Biochemist: What is the target, and what binder do we start from?

Structural biologist: The target is an SRPBCC domain-containing protein from Actinomycetes, possibly one domain of it. The binder is a 93-residue minibinder. All structures and binding outcomes here are computed, and none is measured.

Biochemist: The target sequence is MPDIRHRVGVYAPQQQVYDTVRTPEGVSKWWMPARGDGEHALEFGDQDEPVLTTRVTELVPGRRVRWECVTGPGEWVGTTITFDFSPGPAAGETVVNFTHADWREPVEFMHHCSTRWGQFLFSLKNGLEHGGWQPVADMPRASSWN

The starting binder is MEDHEAYVIIFYRSKDGSRKRRVDFYVTVSPDMTLEEFKEAVKEELEKGAGLKKGEPPFTPEEIEEIIEALEEQIKKEGFKPGNIRAVVLKVR

Structure prediction before any mutation:
Amino acid sequence: MPDIRHRVGVYAPQQQVYDTVRTPEGVSKWWMPARGDGEHALEFGDQDEPVLTTRVTELVPGRRVRWECVTGPGEWVGTTITFDFSPGPAAGETVVNFTHADWREPVEFMHHCSTRWGQFLFSLKNGLEHGGWQPVADMPRASSWN
Amino acid sequence: MEDHEAYVIIFYRSKDGSRKRRVDFYVTVSPDMTLEEFKEAVKEELEKGAGLKKGEPPFTPEEIEEIIEALEEQIKKEGFKPGNIRAVVLKVR
């Protein structure tokens, strides 16, 4: 099964990067409005009709956040999203190794989503480094698919 | 193996669309819990009005039964053993 993978360096304390991904308050800053408890499940997008819901399948404090997509785009249902945090080679750098795994097949929509994940991870990076949060509504589209 | 909490989120819409509710609550789950025991634990929380906002009308017994039937279908489809459940996201219509 194919996967999407990204590596981004973030000049911020590792625990802070982890908390910004784990919590609905943190996710709301860099990605899209989020609700849930951040420990068992999250919902993303409009509170009345979320565009994505996930189960939280693994938390390793300061080191890993893992989600399973439960509702959302049909291609996303049953896929796994993982953020792994580790010290980077530069002083003060946290490396985020991102994986969106268990896609049923390598379709063009998967490649579009890979570009979008690049945008989302830069929003996380810019937000933590410089306060330049750019949630999805403020981002340029990756293609006509959005 | 010890008891743990399972987080339950339910997005409910009535058949005519006139009632739309989101509720969430926790259920204590034991490692040897059966599906019937898990269904009963969720039913008890629904009967207590768990997750309802102030002033929201309670689920009727018929609505609760509908929710519990959908819950069972989803657990069976996902293949989870009840004692291992950590989160349920259930969409009823």

Where do they meet?

Structural biologist: On a largely acidic patch of the target: R35, G36, A41, E43, T53, R55, V70 and T71 in strands, and D37, H40, Q47, D48, E49 and P50 in loops. The binder faces it mainly with its three strands.

Biochemist: Does the binder mutation Y26→N strengthen binding?

Structural biologist: No, predicted binding gets weaker. Y26, on strand 2, hydrogen-bonds to target D37. Asparagine can also donate hydrogen bonds but is probably too short to reach, and the variant has no reliable docked position. We keep the starting design.

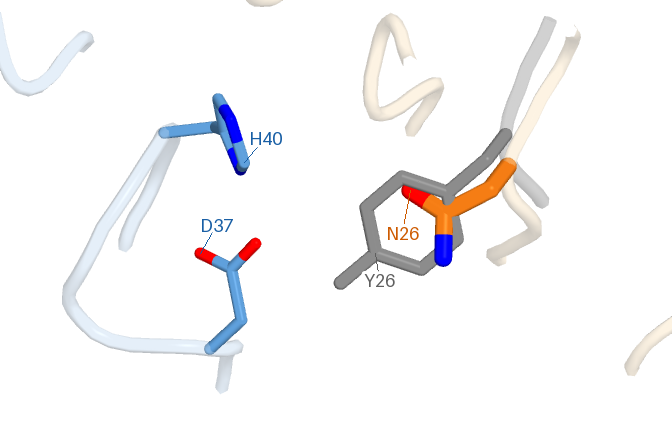
Y26→N near target D37 and H40, with the old side chain gray, the new one orange and target residues blue. Throughout, dashed lines are the polar contacts of just the one model drawn; a bond that most other predictions lack is treated as absent in the text.

Biochemist: If we introduce Y7→W, should we expect improvement?

Structural biologist: No, expect a decline. Y7, on binder strand 1, rests against target D37, H40 and A41. Tryptophan's larger ring may not fit there, though the modelled complex is too uncertain to show it. Y7 stays.

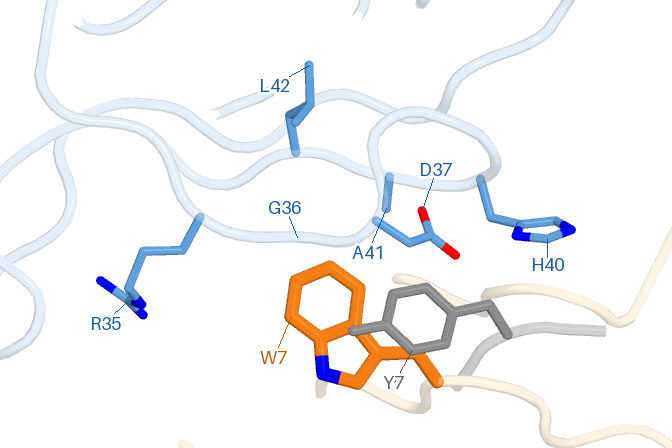
Y7→W with target R35, G36, D37, H40, A41 and L42.

Biochemist: How would you characterise A87→Y?

Structural biologist: Predicted binding is impaired, so we drop it. A87, on binder strand 3, sits against target H40 and R55. No dependable arrangement emerges with tyrosine, and I infer that a ring crowds a space suited to a methyl group.

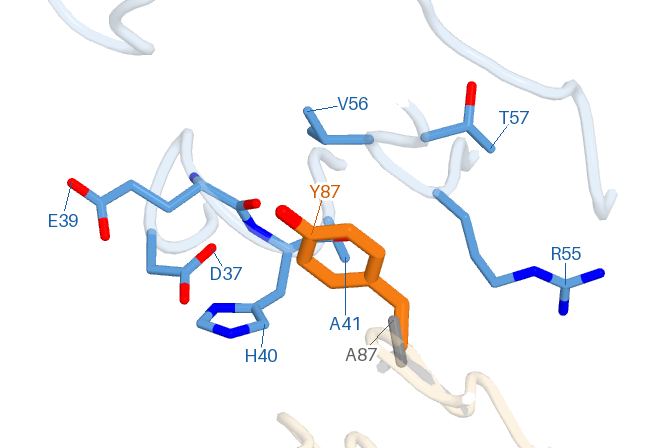
A87→Y laid onto the earlier design's pose, near target H40, A41 and R55.

Biochemist: Can Y7→F be regarded as beneficial?

Structural biologist: No, it is predicted to be detrimental. Phenylalanine keeps the ring that lies against target D37, H40 and A41, yet the binder's placement becomes uncertain. The missing hydroxyl seems to matter, and the starting design stands.

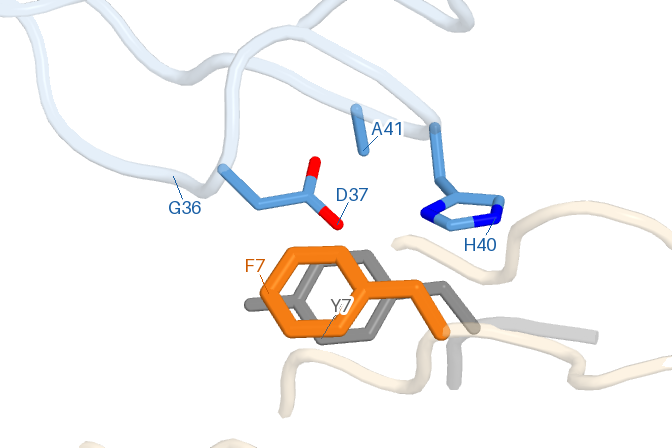
Y7→F with target G36, D37, H40 and A41.

Biochemist: Is binding gained or reduced with F11→Y?

Structural biologist: Gained, and by a wide predicted margin. F11, on binder strand 1, lies against target E43, P50 and T53. Tyrosine preserves that packing and adds hydrogen bonds to E43 and T53, so its hydroxyl probably satisfies polar groups that the bare ring only covers. Elsewhere, binder I9 now meets target E43, V89 reaches target V70 and K53 forms a salt bridge with target D48, while Y7 slips off D37. This becomes the best design so far.

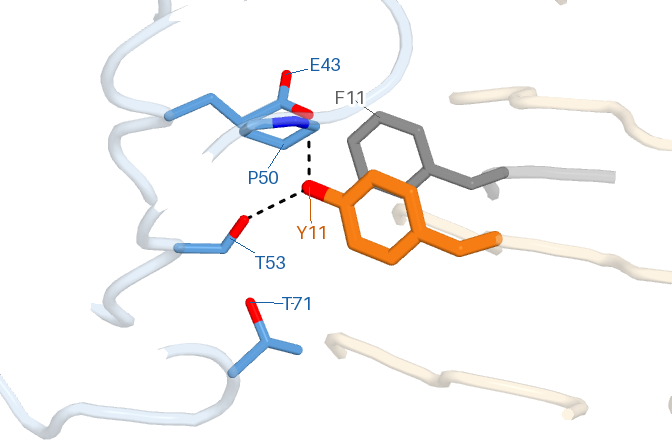
F11→Y with target E43, P50, T53 and T71.

Biochemist: If we add Y7→F/Y26→R to that design, do we lose affinity?

Structural biologist: Yes, predicted affinity falls. Binder F7 still touches target H40 and A41, and R26 replaces the hydrogen bond to D37 with a salt bridge. But binder Y11 loses its packing against E43, and binder E78 comes near the like-charged target E68. I can't divide the blame, but the new salt bridge is not enough to make the pair worth keeping.

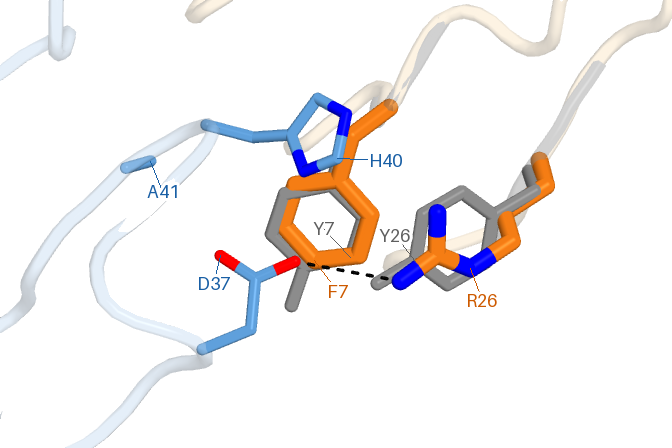
Y7→F/Y26→R with target D37, H40 and A41.

Biochemist: Does Y11→F/A87→E strengthen binding?

Structural biologist: No, predicted binding gets much weaker, with no trustworthy docking, so both are discarded. F11 cannot hydrogen-bond to target E43 and T53. Binder A87 packs against H40 and R55, and its backbone hydrogen-bonds to R55. Glutamate might pair with that arginine or simply crowd it, but its own effect isn't separable here.

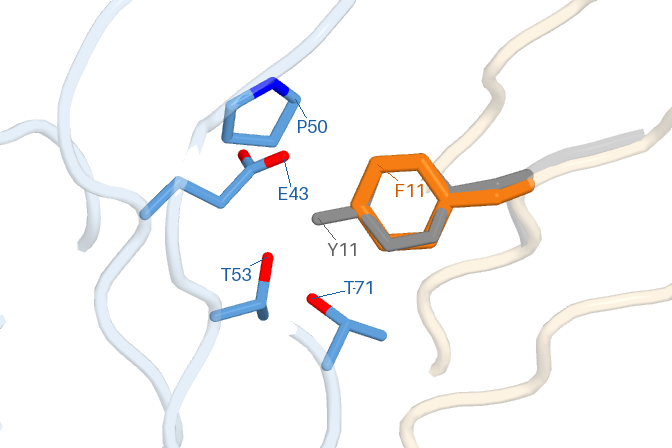
Y11→F laid onto the earlier design's pose, with target E43, P50, T53 and T71.

Biochemist: And should we expect improvement from Y11→F/R86→V?

Structural biologist: No, expect a steep decline, again without a settled complex. Binder R86, in a loop, only grazes target E39 and H40. Losing the Y11 hydroxyl is the likelier cause, given what adding it achieves, though valine may contribute. Neither mutation is kept.

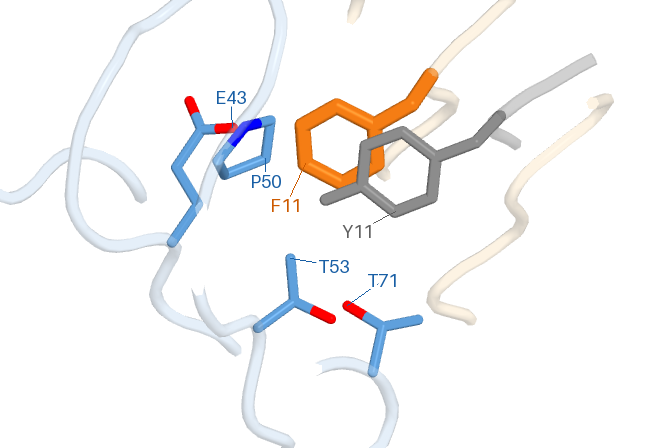
Y11→F with target E43, P50, T53 and T71.

Biochemist: What is the outcome of E78→Y?

Structural biologist: Impaired binding, according to the prediction. E78, on binder helix 2, forms a salt bridge with target R55, whereas tyrosine finds no lasting contact. That arginine appears to favor an acidic partner, so E78 stays.

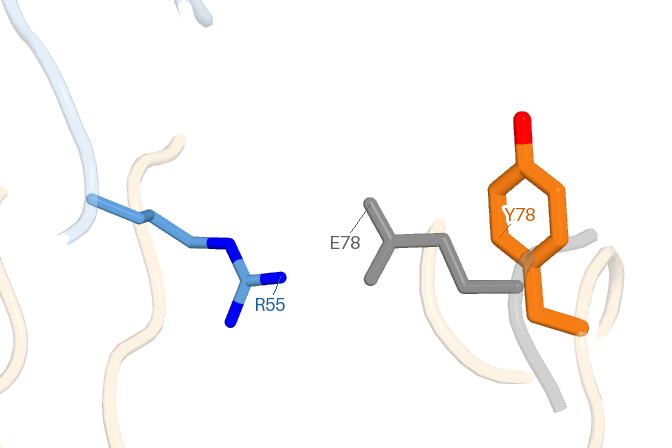
E78→Y with target R55.

Biochemist: Is Y7→E/E78→H beneficial?

Structural biologist: No, it is predicted to be highly detrimental, and we discard it. The docking is too uncertain to read. Plausibly, E7 gives up the ring against target H40 and A41 and brings negative charge near D37, while H78 lacks the charge to pair with R55.

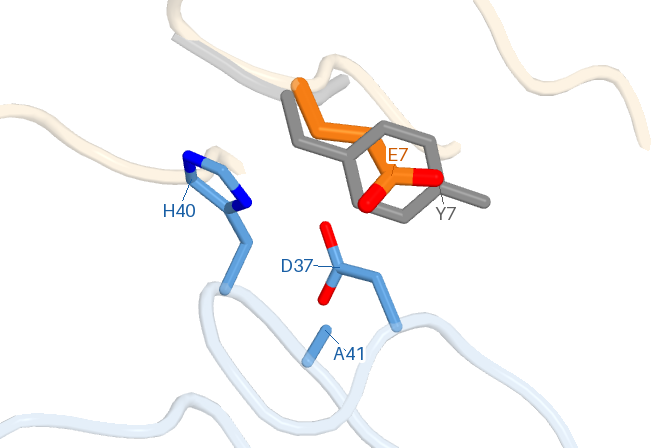
Y7→E laid onto the earlier design's pose, with target D37, H40 and A41.

Biochemist: Is binding gained or reduced with D24→V/G83→E?

Structural biologist: Gained, in the prediction. Neither binder D24, on strand 2, nor G83, in a loop, has a persistent target contact. V24 just brushes target E43, and E83 makes no stable contact. Binder Y7 regains D37, while A87 loses its backbone hydrogen bond to R55. Valine suits strands and removes an acid near E43, which could help, but neither mutation is tested alone. Both join the best design so far.

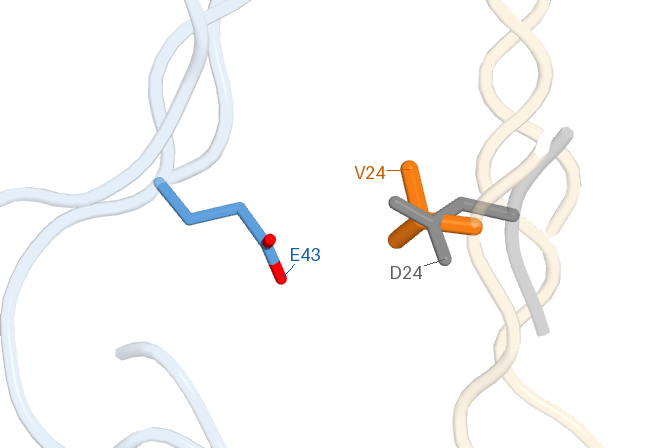
D24→V with target E43.

Biochemist: If we make F59→L, do we lose affinity?

Structural biologist: No, we are predicted to gain it, and L59 carries forward. Neither side chain at this binder loop position holds a contact with the target. Binder R86 now packs against target H40, but the contacts don't really explain the gain.

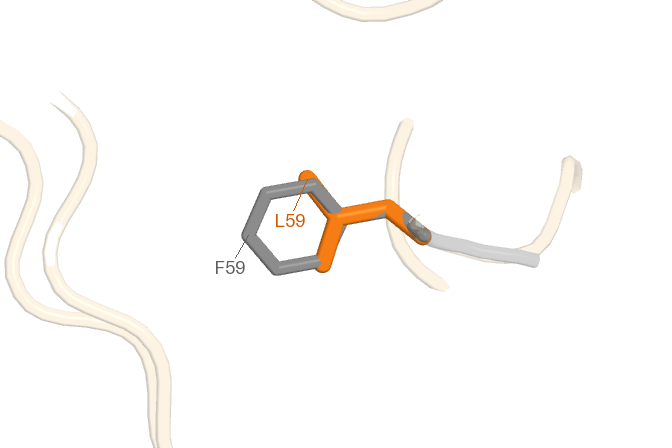
F59→L, with no target residue close enough to be drawn.

Biochemist: Does K20→R/V89→Q strengthen binding?

Structural biologist: No, predicted binding gets far weaker, and no convincing complex forms. Binder K20, on strand 2, has a salt bridge with target E49, which arginine could in principle retain. V89, on strand 3, nestles against target T53 and V70, where a longer, polar glutamine looks less suitable. That suspicion is unproven, and both mutations are dropped.

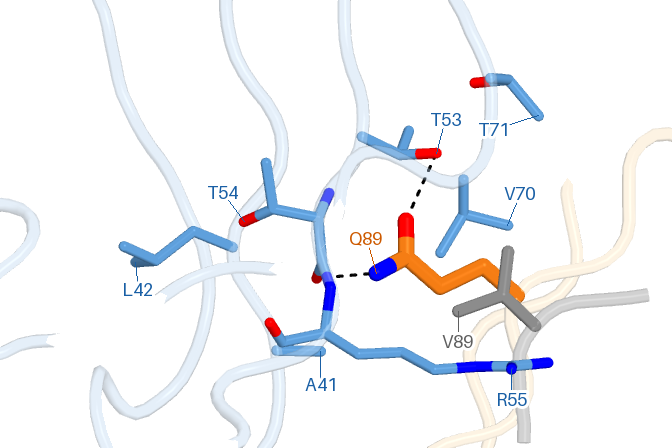
V89→Q with nearby target residues, including T53, R55, V70 and T71.

Biochemist: If we introduce Y7→F into the current design, should we expect improvement?

Structural biologist: No, expect a large decline. F7 keeps target H40 and A41 but loses D37. Binder R22 and R86 also lose their packing against target R35 and H40, respectively, although K91 picks up target T71. The hydroxyl may help seat this edge of the interface, even without an evident hydrogen bond. We keep Y7.

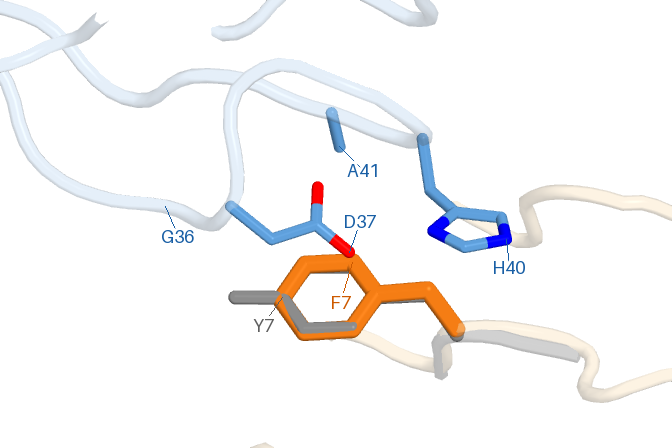
Y7→F with target G36, D37, H40 and A41.

Biochemist: How would you characterise I9→R/V24→K?

Structural biologist: Severely impaired predicted binding, so the pair is rejected. Binder I9, on strand 1, packs against target E43, which V24 lightly touches. Positive charges might seem apt beside a glutamate, yet the binder finds no definite placement. Long, charged side chains may disturb the packing around E43, which binder Y11 and R22 already engage.

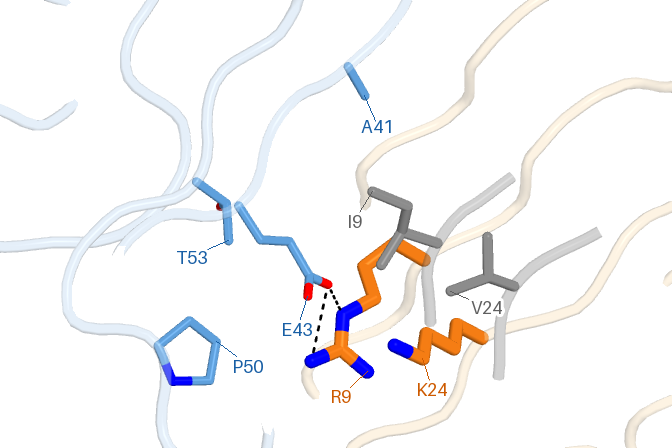
I9→R/V24→K with target A41, E43, P50 and T53.

Biochemist: Can Y26→L be regarded as beneficial?

Structural biologist: No, it is predicted to be strongly detrimental. Leucine cannot hydrogen-bond to target D37 and makes no consistent contact. Binder Y11 and K91 gain target T71, while R22 loses its packing against R35. As with asparagine, the result suggests that tyrosine's reach and hydroxyl matter, so Y26 remains.

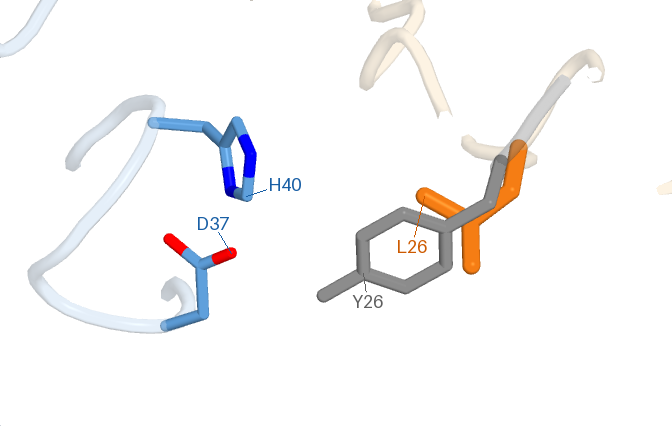
Y26→L with target D37 and H40.

Biochemist: Is binding gained or reduced with Y7→N/E78→Y?

Structural biologist: Greatly reduced, the prediction says, and the docking is unresolved. The pair removes both the ring against target D37, H40 and A41 and the acid that pairs with R55. E78→Y is unfavorable alone in an earlier round, and N7 may add to the loss. Neither is kept.

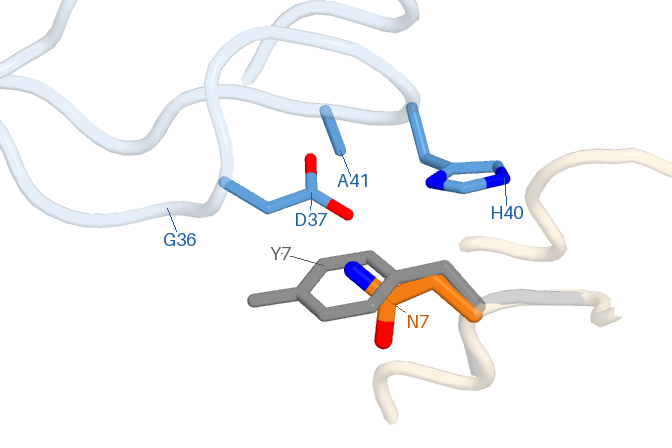
Y7→N laid onto the earlier design's pose, with target G36, D37, H40 and A41.

Biochemist: Which design comes out best overall?

Structural biologist: The one carrying F11→Y/D24→V/F59→L/G83→E. It is predicted to bind far better than the start, with a confidently modelled interface.

Its sequence is MEDHEAYVIIYYRSKDGSRKRRVVFYVTVSPDMTLEEFKEAVKEELEKGAGLKKGEPPLTPEEIEEIIEALEEQIKKEGFKPENIRAVVLKVR

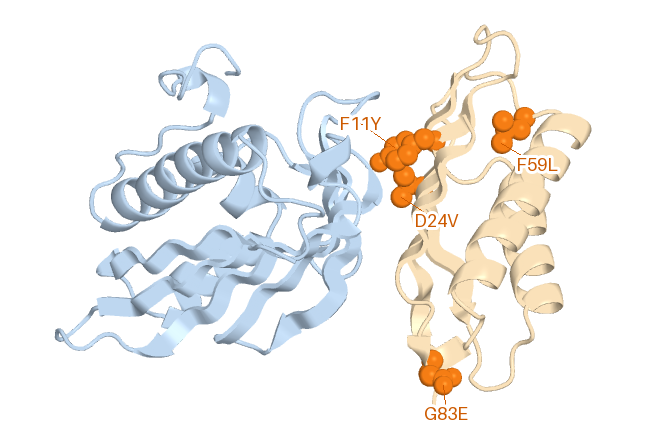
The whole final complex, with the target pale blue, the binder pale orange and side chains that differ from the start as orange spheres.

Biochemist: So what does this target want from a binder?

Structural biologist: The predictions favor three binder tyrosines: Y11 hydrogen-bonding to target E43 and T53, Y26 hydrogen-bonding to D37, and Y7 lying against D37, H40 and A41. They also favor an acid at binder position 78 for target R55 and a small residue at 87 against H40 and R55.

Compact hydrophobic residues seem to suit binder positions 9 and 24 near target E43, and 89 against T53 and V70, though that evidence comes from paired mutations. Around these, binder K20, R22 and K53 form modelled salt bridges with target E49, E43 and D48, respectively.

The predictions argue against removing the tyrosine hydroxyls, putting a larger ring at 7 or a bulky one at 87, giving up the acid at 78, or adding positive charges at 9 and 24 together just because the surface is acidic.